# Tuning a minibinder against a bacterial ABC transporter

The target, from a bacterial ABC transporter: MDFLNEVLDLKEFIQDPVRTLSLGQRMRADIAASLLHNPKVLFLDEPTIGLDVSVKDNIRRAITQINQEEETTILLTTHDLGDIEQLYDRIFMIDKGREIFDGTVNQLKKTFGKMKTLSFELHPGQDYIVSHFEGLSDIYVTRQELSLDIQYDSSQYQTADIIQQTLSDFTIRDLKMTDANIEDIIRRFYRKEL

The 84-residue starting binder: GSESPPGIFKFAKGKAVFIGLRVRGDSLILMLMLPKKVTAEEFIKIIEEMFEELIKKLDLDEEEIKDLKADRDYLIKLIKEASS

Co-folded model of the target and the binder:
Amino acid sequence: MDFLNEVLDLKEFIQDPVRTLSLGQRMRADIAASLLHNPKVLFLDEPTIGLDVSVKDNIRRAITQINQEEETTILLTTHDLGDIEQLYDRIFMIDKGREIFDGTVNQLKKTFGKMKTLSFELHPGQDYIVSHFEGLSDIYVTRQELSLDIQYDSSQYQTADIIQQTLSDFTIRDLKMTDANIEDIIRRFYRKEL
Amino acid sequence: GSESPPGIFKFAKGKAVFIGLRVRGDSLILMLMLPKKVTAEEFIKIIEEMFEELIKKLDLDEEEIKDLKADRDYLIKLIKEASS
């Protein structure tokens, strides 16, 4: 028990009612409870979802220590690989019983690392017409209320052209550009055949 | 540069193996962290348990279950081939 208390930082809240626990404290308590049964495989479903950066780091370090020191197999699901990218160097992608990709994260990024995301914040009260980007290859448009994300292959499309077209279609409040994260690259793989 | 032969099933030494699957028309990414050393037989059992847990927890329809079982069988085949 002392190992779990130290690794999961349980002392500060172990006596508190469950209803007062933060999401991160509850996750740490759930992990500790599961480990009291000495499982061979510890399954964690999205263990860092909704947590701030420092709490995510604590959870990831604890998972790594449990794996190494308890020799427990850990299986976790995640849609946020960017936070744990340094924990792995291989990805194996499968669909319908066949291999789609097998290689390093760096190889996957080099193959598709030209993807960029432009995120726009739209002014409210606009009727939004489907943009000129619908149906174009290697452009993916995602819209949620006032948020418009355009993911594109920067080797095929110029960023300035994407911005210019978006400004002609919409009134925007703000924009930012990021390189595609590993999750977006994987999603693109599953949308296309090899 | 040519890619090295796959080493993902040669019992990663303290590193995670990431497995991408299609579930409900979307991607599901699994991180599998093995102990420092497992036999091929032990790894196969871990794969079987992994897919059993996914099917149990992810309220899937028959077609989705069928696809996941094909993925499971393919992974088991690769582990057997890598260990012989």

At the site, binder strand 1 pairs with the target backbone from Arg90 to Ile94, and strand 2 from Ile74 to Thr78. Two binder helices cover nonpolar target residues, including Phe43, Leu75, Phe92 and Ile94.

All structures and binding effects here are computed predictions, not laboratory measurements. Each step makes two binder substitutions in the baseline, the best design so far, and they carry forward only if the variant ranks higher.

## Step 1

Problem: What follows from Arg22 to Ser and Glu49 to Asp?

Solution: The variant ranks lower. Serine still touches target Tyr190 but loses arginine's hydrogen bond to that backbone and its salt bridge with target Asp95. Binder Glu49 only grazed the target, so losing arginine is the likelier cause.

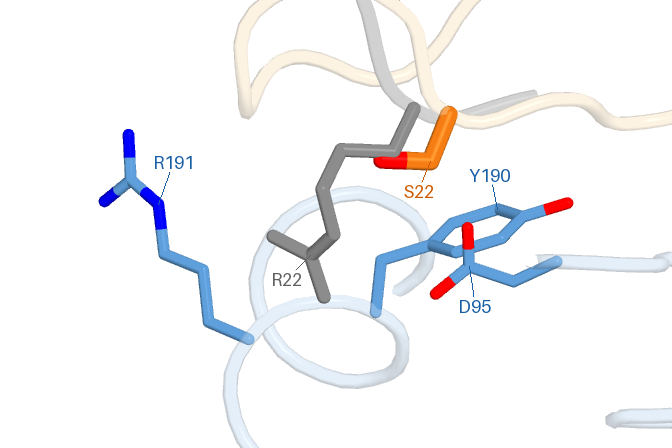
Arg22 to Ser, old side chain gray and new orange, with target Asp95, Tyr190 and Arg191 in blue. These views use one predicted model apiece and draw its polar contacts as dashes; the text follows the consensus of the predictions, so the two can differ.

## Step 2

Problem: How do Ile29 to Thr and Leu54 to Lys fare?

Solution: They bring a predicted loss. Threonine keeps the strand pairing but loses target Ile186, while lysine trades target Phe43 for Thr77 and a salt bridge with Asp45. The new charge pair may not repay the lost nonpolar packing.

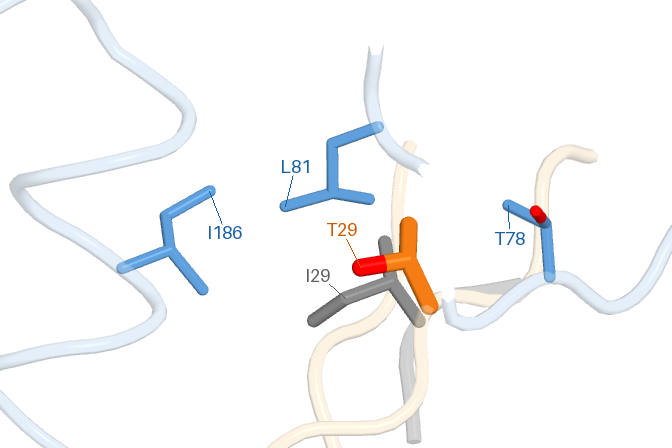
Ile29 to Thr beside target Thr78, Leu81 and Ile186.

## Step 3

Problem: What happens with Leu32 to Gln and Glu53 to Leu?

Solution: The design ranks far lower and cannot be placed reliably. Binder Leu32 rested against target Leu75, whereas binder Glu53 only brushed target Phe43. Burying a polar amide against leucine is a plausible culprit.

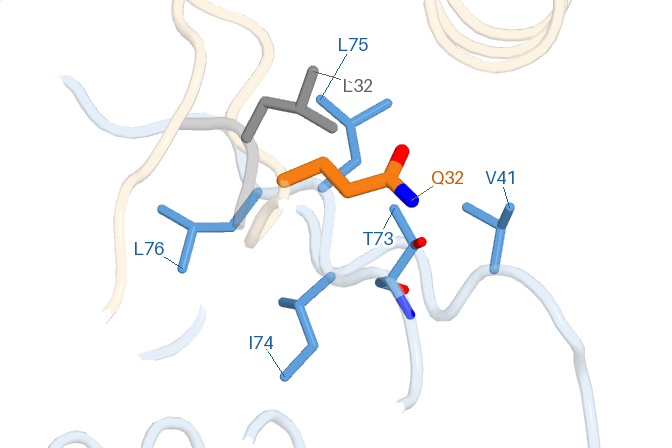
Leu32 to Gln, overlaid on the earlier pose, near target Val41, Thr73 and Leu75.

## Step 4

Problem: Where do Leu21 to Trp and Met31 to Ile leave the design?

Solution: It is expected to be a weaker binder. Tryptophan reaches target Asp95 and Ile186, and isoleucine keeps methionine's partners. However, binder Phe18 loses target Ile84, Ile91 and its backbone bond to Arg90, suggesting that strand 1 shifts.

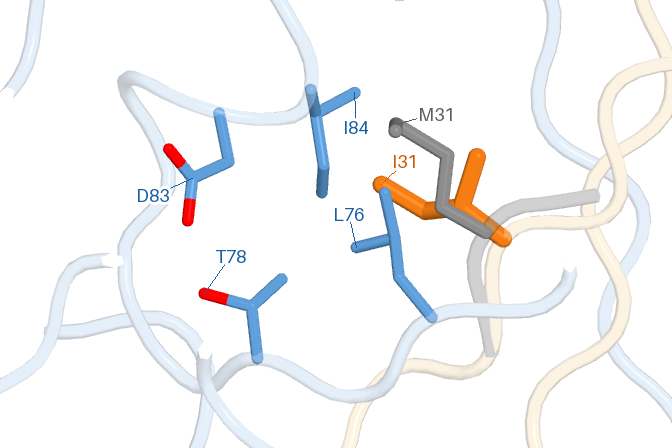
Met31 to Ile beside target Leu76 and Ile84.

## Step 5

Problem: What about Leu21 to Phe with Lys57 to Met?

Solution: This pair ranks lower. Phenylalanine adds contact with target Ile94, and methionine stays against target Phe43. Binder Leu54 loses that same Phe43, and binder Ser27 its hydrogen bond to target His79, though neither clearly explains the result.

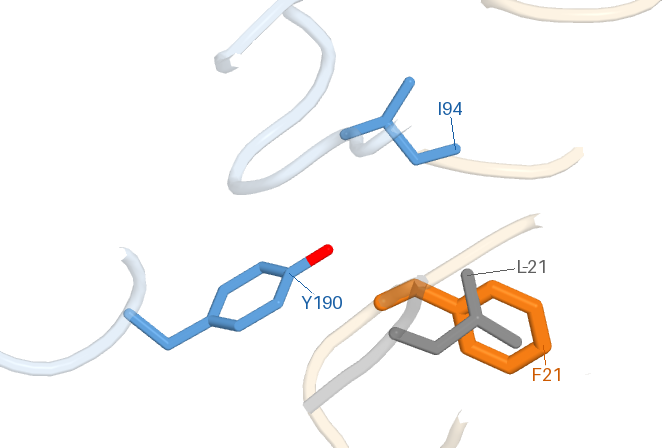
Leu21 to Phe near target Ile94 and Tyr190.

## Step 6

Problem: What comes of Met33 to Glu and Asp67 to Val?

Solution: A large predicted loss follows, with no dependable binding arrangement. Methionine lay against target Asn67 and Ile74, and aspartate formed a salt bridge with target Lys96. Either burying a charge or removing that bridge could be responsible.

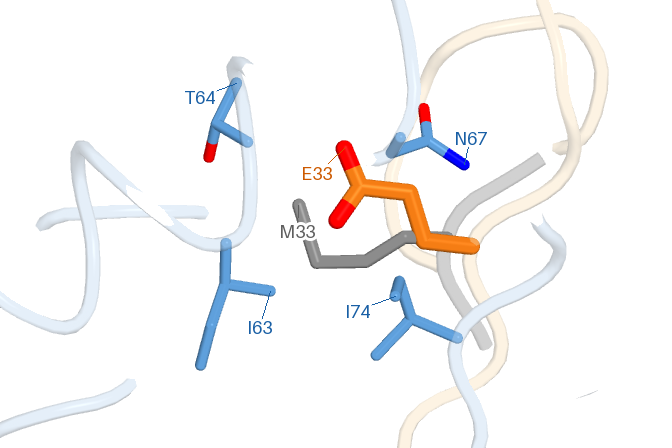
Met33 to Glu among target Ile63, Thr64, Asn67 and Ile74.

## Step 7

Problem: How does the binder respond to Glu3 to Gln and Pro6 to Lys?

Solution: Its rank is essentially unchanged. The original loop residues only skimmed target Gln107 and Arg90, and their replacements make no lasting contact, so probably little is at stake.

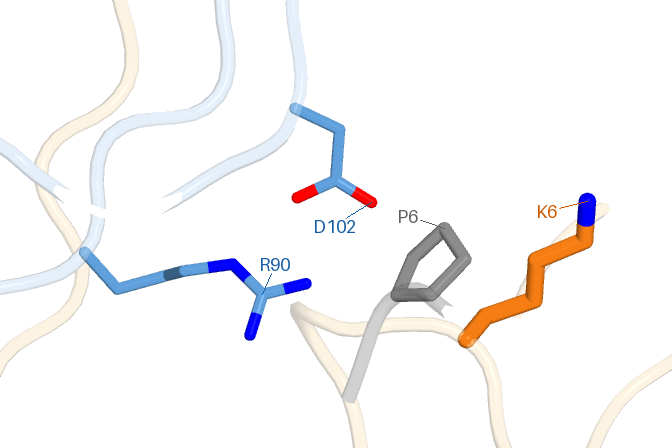
Pro6 to Lys near target Arg90 and Asp102.

## Step 8

Problem: What do Glu3 to Tyr and Ile8 to Leu do?

Solution: The variant ranks about level with the baseline. Tyrosine finds no stable partner, and leucine, similar in size and greasiness to isoleucine, preserves the loop's contact with target Phe92.

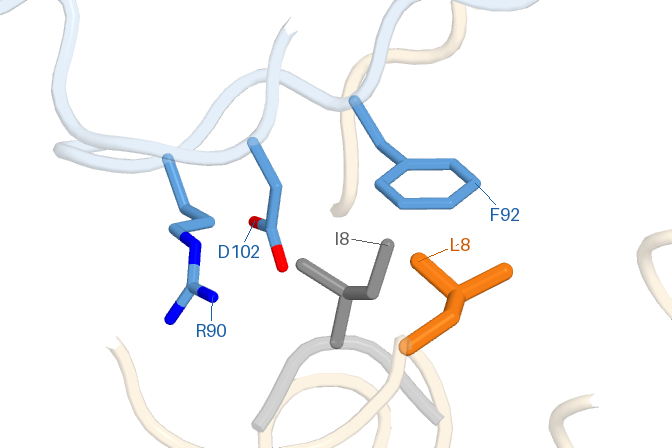
Ile8 to Leu beside target Arg90, Phe92 and Asp102.

## Step 9

Problem: How do Glu3 to Ala and Leu75 to Arg compare with the baseline?

Solution: They rank far lower, leaving the binder's placement uncertain. Binder Leu75, on helix 2, covered target Phe92 and Ile94. Since position 3 tolerates other changes, a charge on this nonpolar patch is the likely problem.

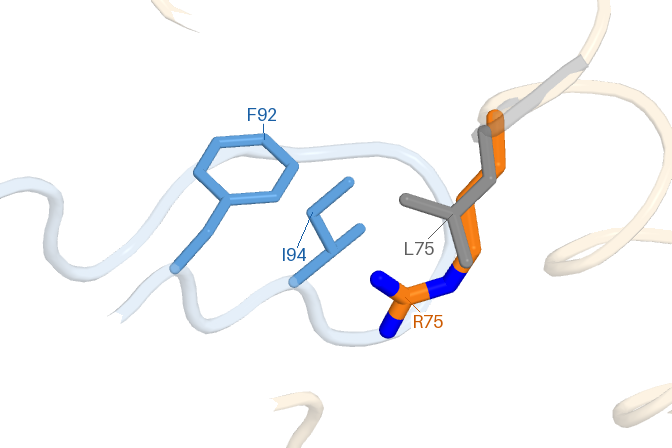
Leu75 to Arg facing target Phe92 and Ile94.

## Step 10

Problem: What results from Leu32 to Trp and Pro35 to Asn?

Solution: A weaker binder is expected. Tryptophan still meets target Leu75, and asparagine adds hydrogen bonds to target Glu71 and Thr73. Yet binder Leu54 and Lys57 both leave target Phe43, perhaps because the bulky ring displaces helix 1.

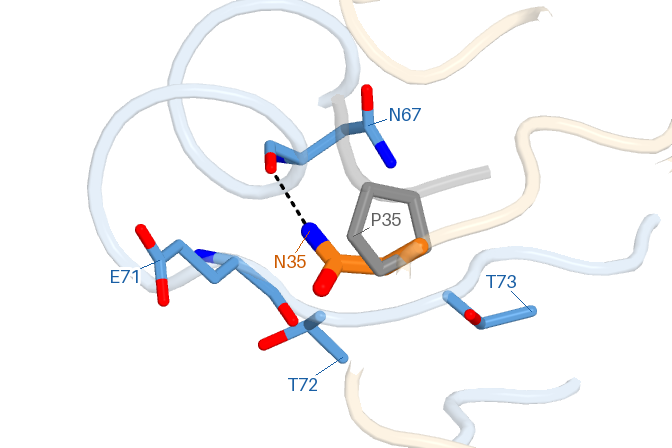
Pro35 to Asn beside target Glu71, Thr72 and Thr73.

## Step 11

Problem: Where do Pro6 to His and Gly20 to Tyr rank?

Solution: They rank lower. Histidine has no lasting partner. Tyrosine keeps the strand pairing and touches target Met93, Ile186 and Tyr190, but may crowd binder Arg22, which loses its bonds to target Asp95 and Tyr190.

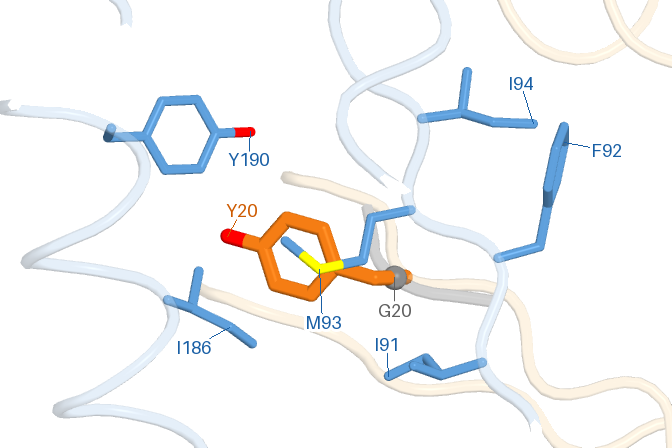
Gly20 to Tyr among target Met93, Ile186 and Tyr190.

## Step 12

Problem: What follows from Ser27 to Leu and Met31 to Glu?

Solution: They bring a predicted gain, and both enter the baseline. On strand 2, leucine offers more nonpolar surface to serine's partners, target Ile186 and Tyr190. Glutamate gives up target Ile84 but keeps the backbone pairing and forms a salt bridge with target Arg60. Either substitution could drive the gain.

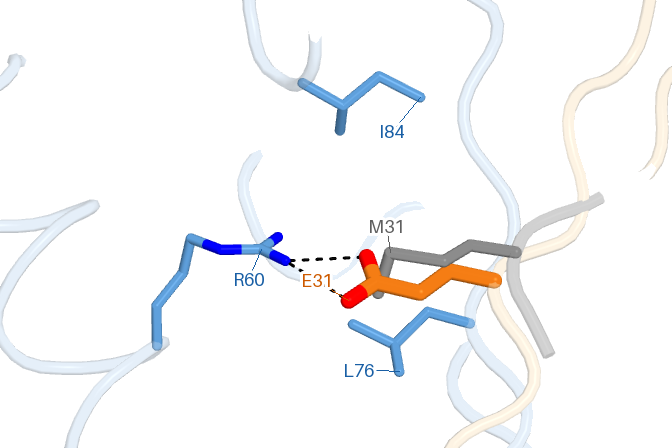
Met31 to Glu with target Arg60, Leu76 and Ile84.

## Step 13

Problem: How do Leu54 to Met and Asp71 to Gln fare?

Solution: The predicted loss is large, and no convincing complex emerges. Leucine touched target Phe43, while aspartate hydrogen-bonded to the target backbone at Lys96 and Gly97. Longer, neutral glutamine may fit that turn poorly, although methionine could contribute.

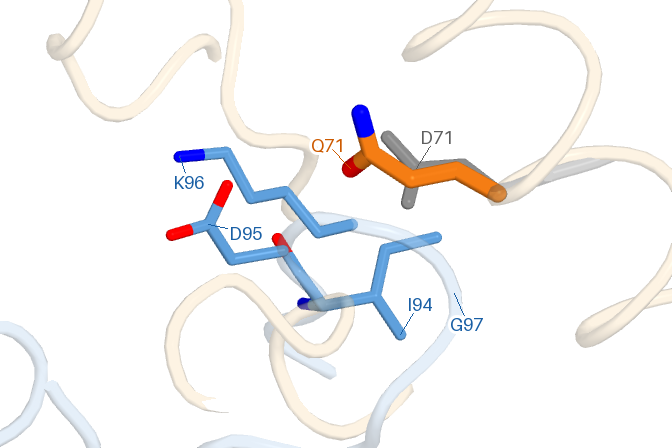
Asp71 to Gln, overlaid on the earlier pose, near target Ile94, Lys96 and Gly97.

## Step 14

Problem: What happens with Phe18 to Leu and Ile29 to Gly?

Solution: The variant ranks lower. Leucine retains much of the ring's neighborhood, but glycine keeps only its backbone bond, losing packing against target Thr78, Leu81 and Ile84. It may leave a cavity and loosen strand 2.

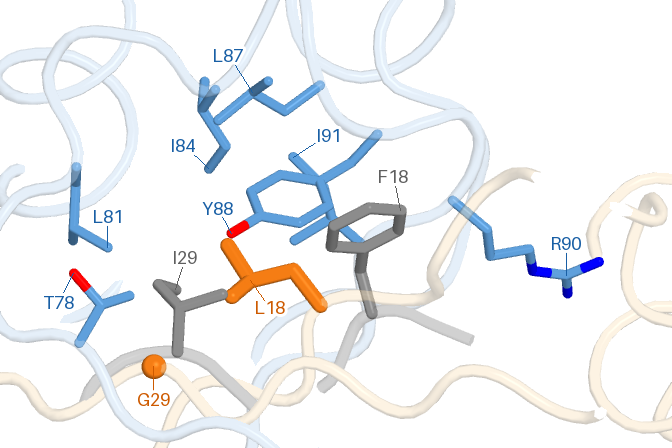
Phe18 to Leu and Ile29 to Gly around target Thr78, Leu81, Ile84 and Tyr88.

## Step 15

Problem: What comes of Val38 to Ile and Tyr74 to Leu?

Solution: A stronger binder is expected, so both carry forward. Loop position 38 makes no steady contact either way. On helix 2, leucine exchanges target Phe92 for Arg98 while keeping Ile94, Gly97 and Glu99. Binder Lys15 and Ala16 gain contact with target Tyr88, suggesting a resettling that neither substitution can claim alone.

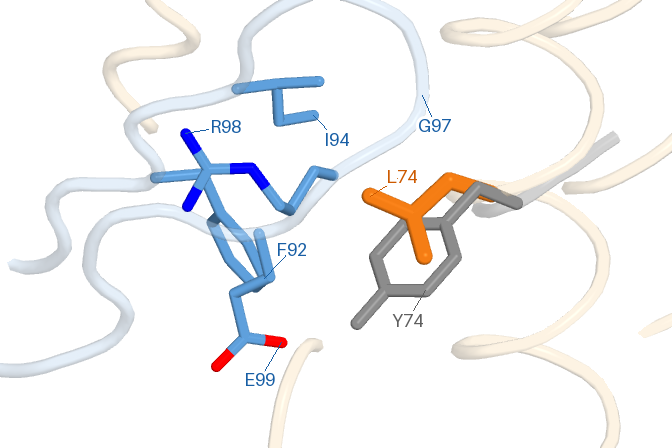
Tyr74 to Leu beside target Phe92, Ile94, Arg98 and Glu99.

## Step 16

Problem: What about Ile8 to Leu with Phe18 to Leu?

Solution: The result is a predicted loss. Binder position 8 now loses target Phe92, while position 18 keeps target Leu81, Tyr88 and Ile91. Phe18 to Leu also features in step 14, hinting that the ring fills this space better, but the lost loop contact may matter too.

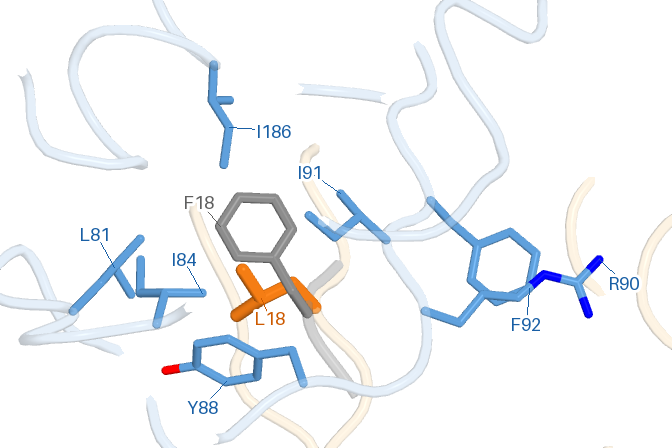
Phe18 to Leu among target Leu81, Tyr88 and Ile91.

## Step 17

Problem: Where do Glu31 to Met and Leu32 to Tyr leave the design?

Solution: It ranks far lower. Methionine forfeits the salt bridge with target Arg60 and a hydrogen bond to Tyr88. Tyrosine still meets target Leu75, but binder Ala16 unpairs from target Asp89. Lost polar bonds and added bulk may both contribute.

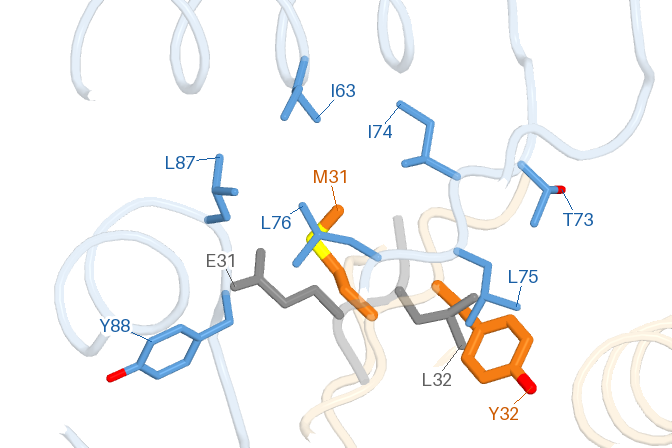
Glu31 to Met and Leu32 to Tyr near target Leu75, Leu76 and Tyr88.

## What this target wants

The best design ranks far higher than the start and combines Ser27 to Leu, Met31 to Glu, Val38 to Ile and Tyr74 to Leu.

Its sequence: GSESPPGIFKFAKGKAVFIGLRVRGDLLILELMLPKKITAEEFIKIIEEMFEELIKKLDLDEEEIKDLKADRDLLIKLIKEASS

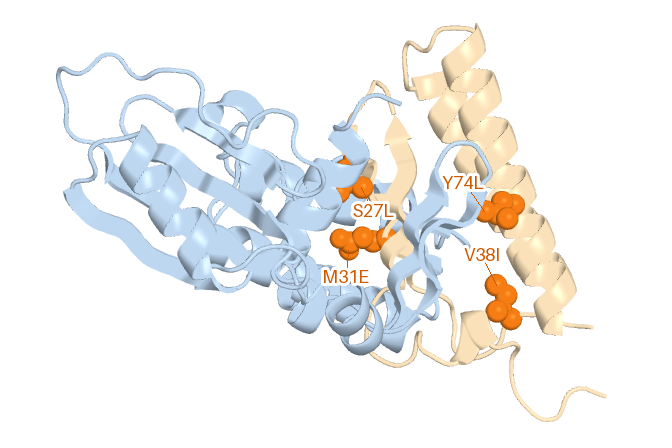
The final complex, with the target pale blue, the binder pale orange and substituted side chains as orange spheres.

The predictions favor two binder strands paired with the target backbone and lined with well-fitted nonpolar side chains: Phe18 and Ile29 by target Leu81, Leu32 on target Leu75, and Met33 on target Ile74. Binder leucines also suit position 27, by target Tyr190, and positions 74 and 75, over target Ile94.

Charges appear favored where they have partners: binder Arg22 with target Asp95, binder Glu31 with target Arg60, and binder Asp71 with the target backbone at Lys96 and Gly97.

Because substitutions come in pairs, these preferences are inferences. The predictions argue against polar replacements at binder positions 29, 32, 33 and 75, against shrinking 18 or 29, and against aromatic bulk at 20, 21 or 32, even when it adds contacts.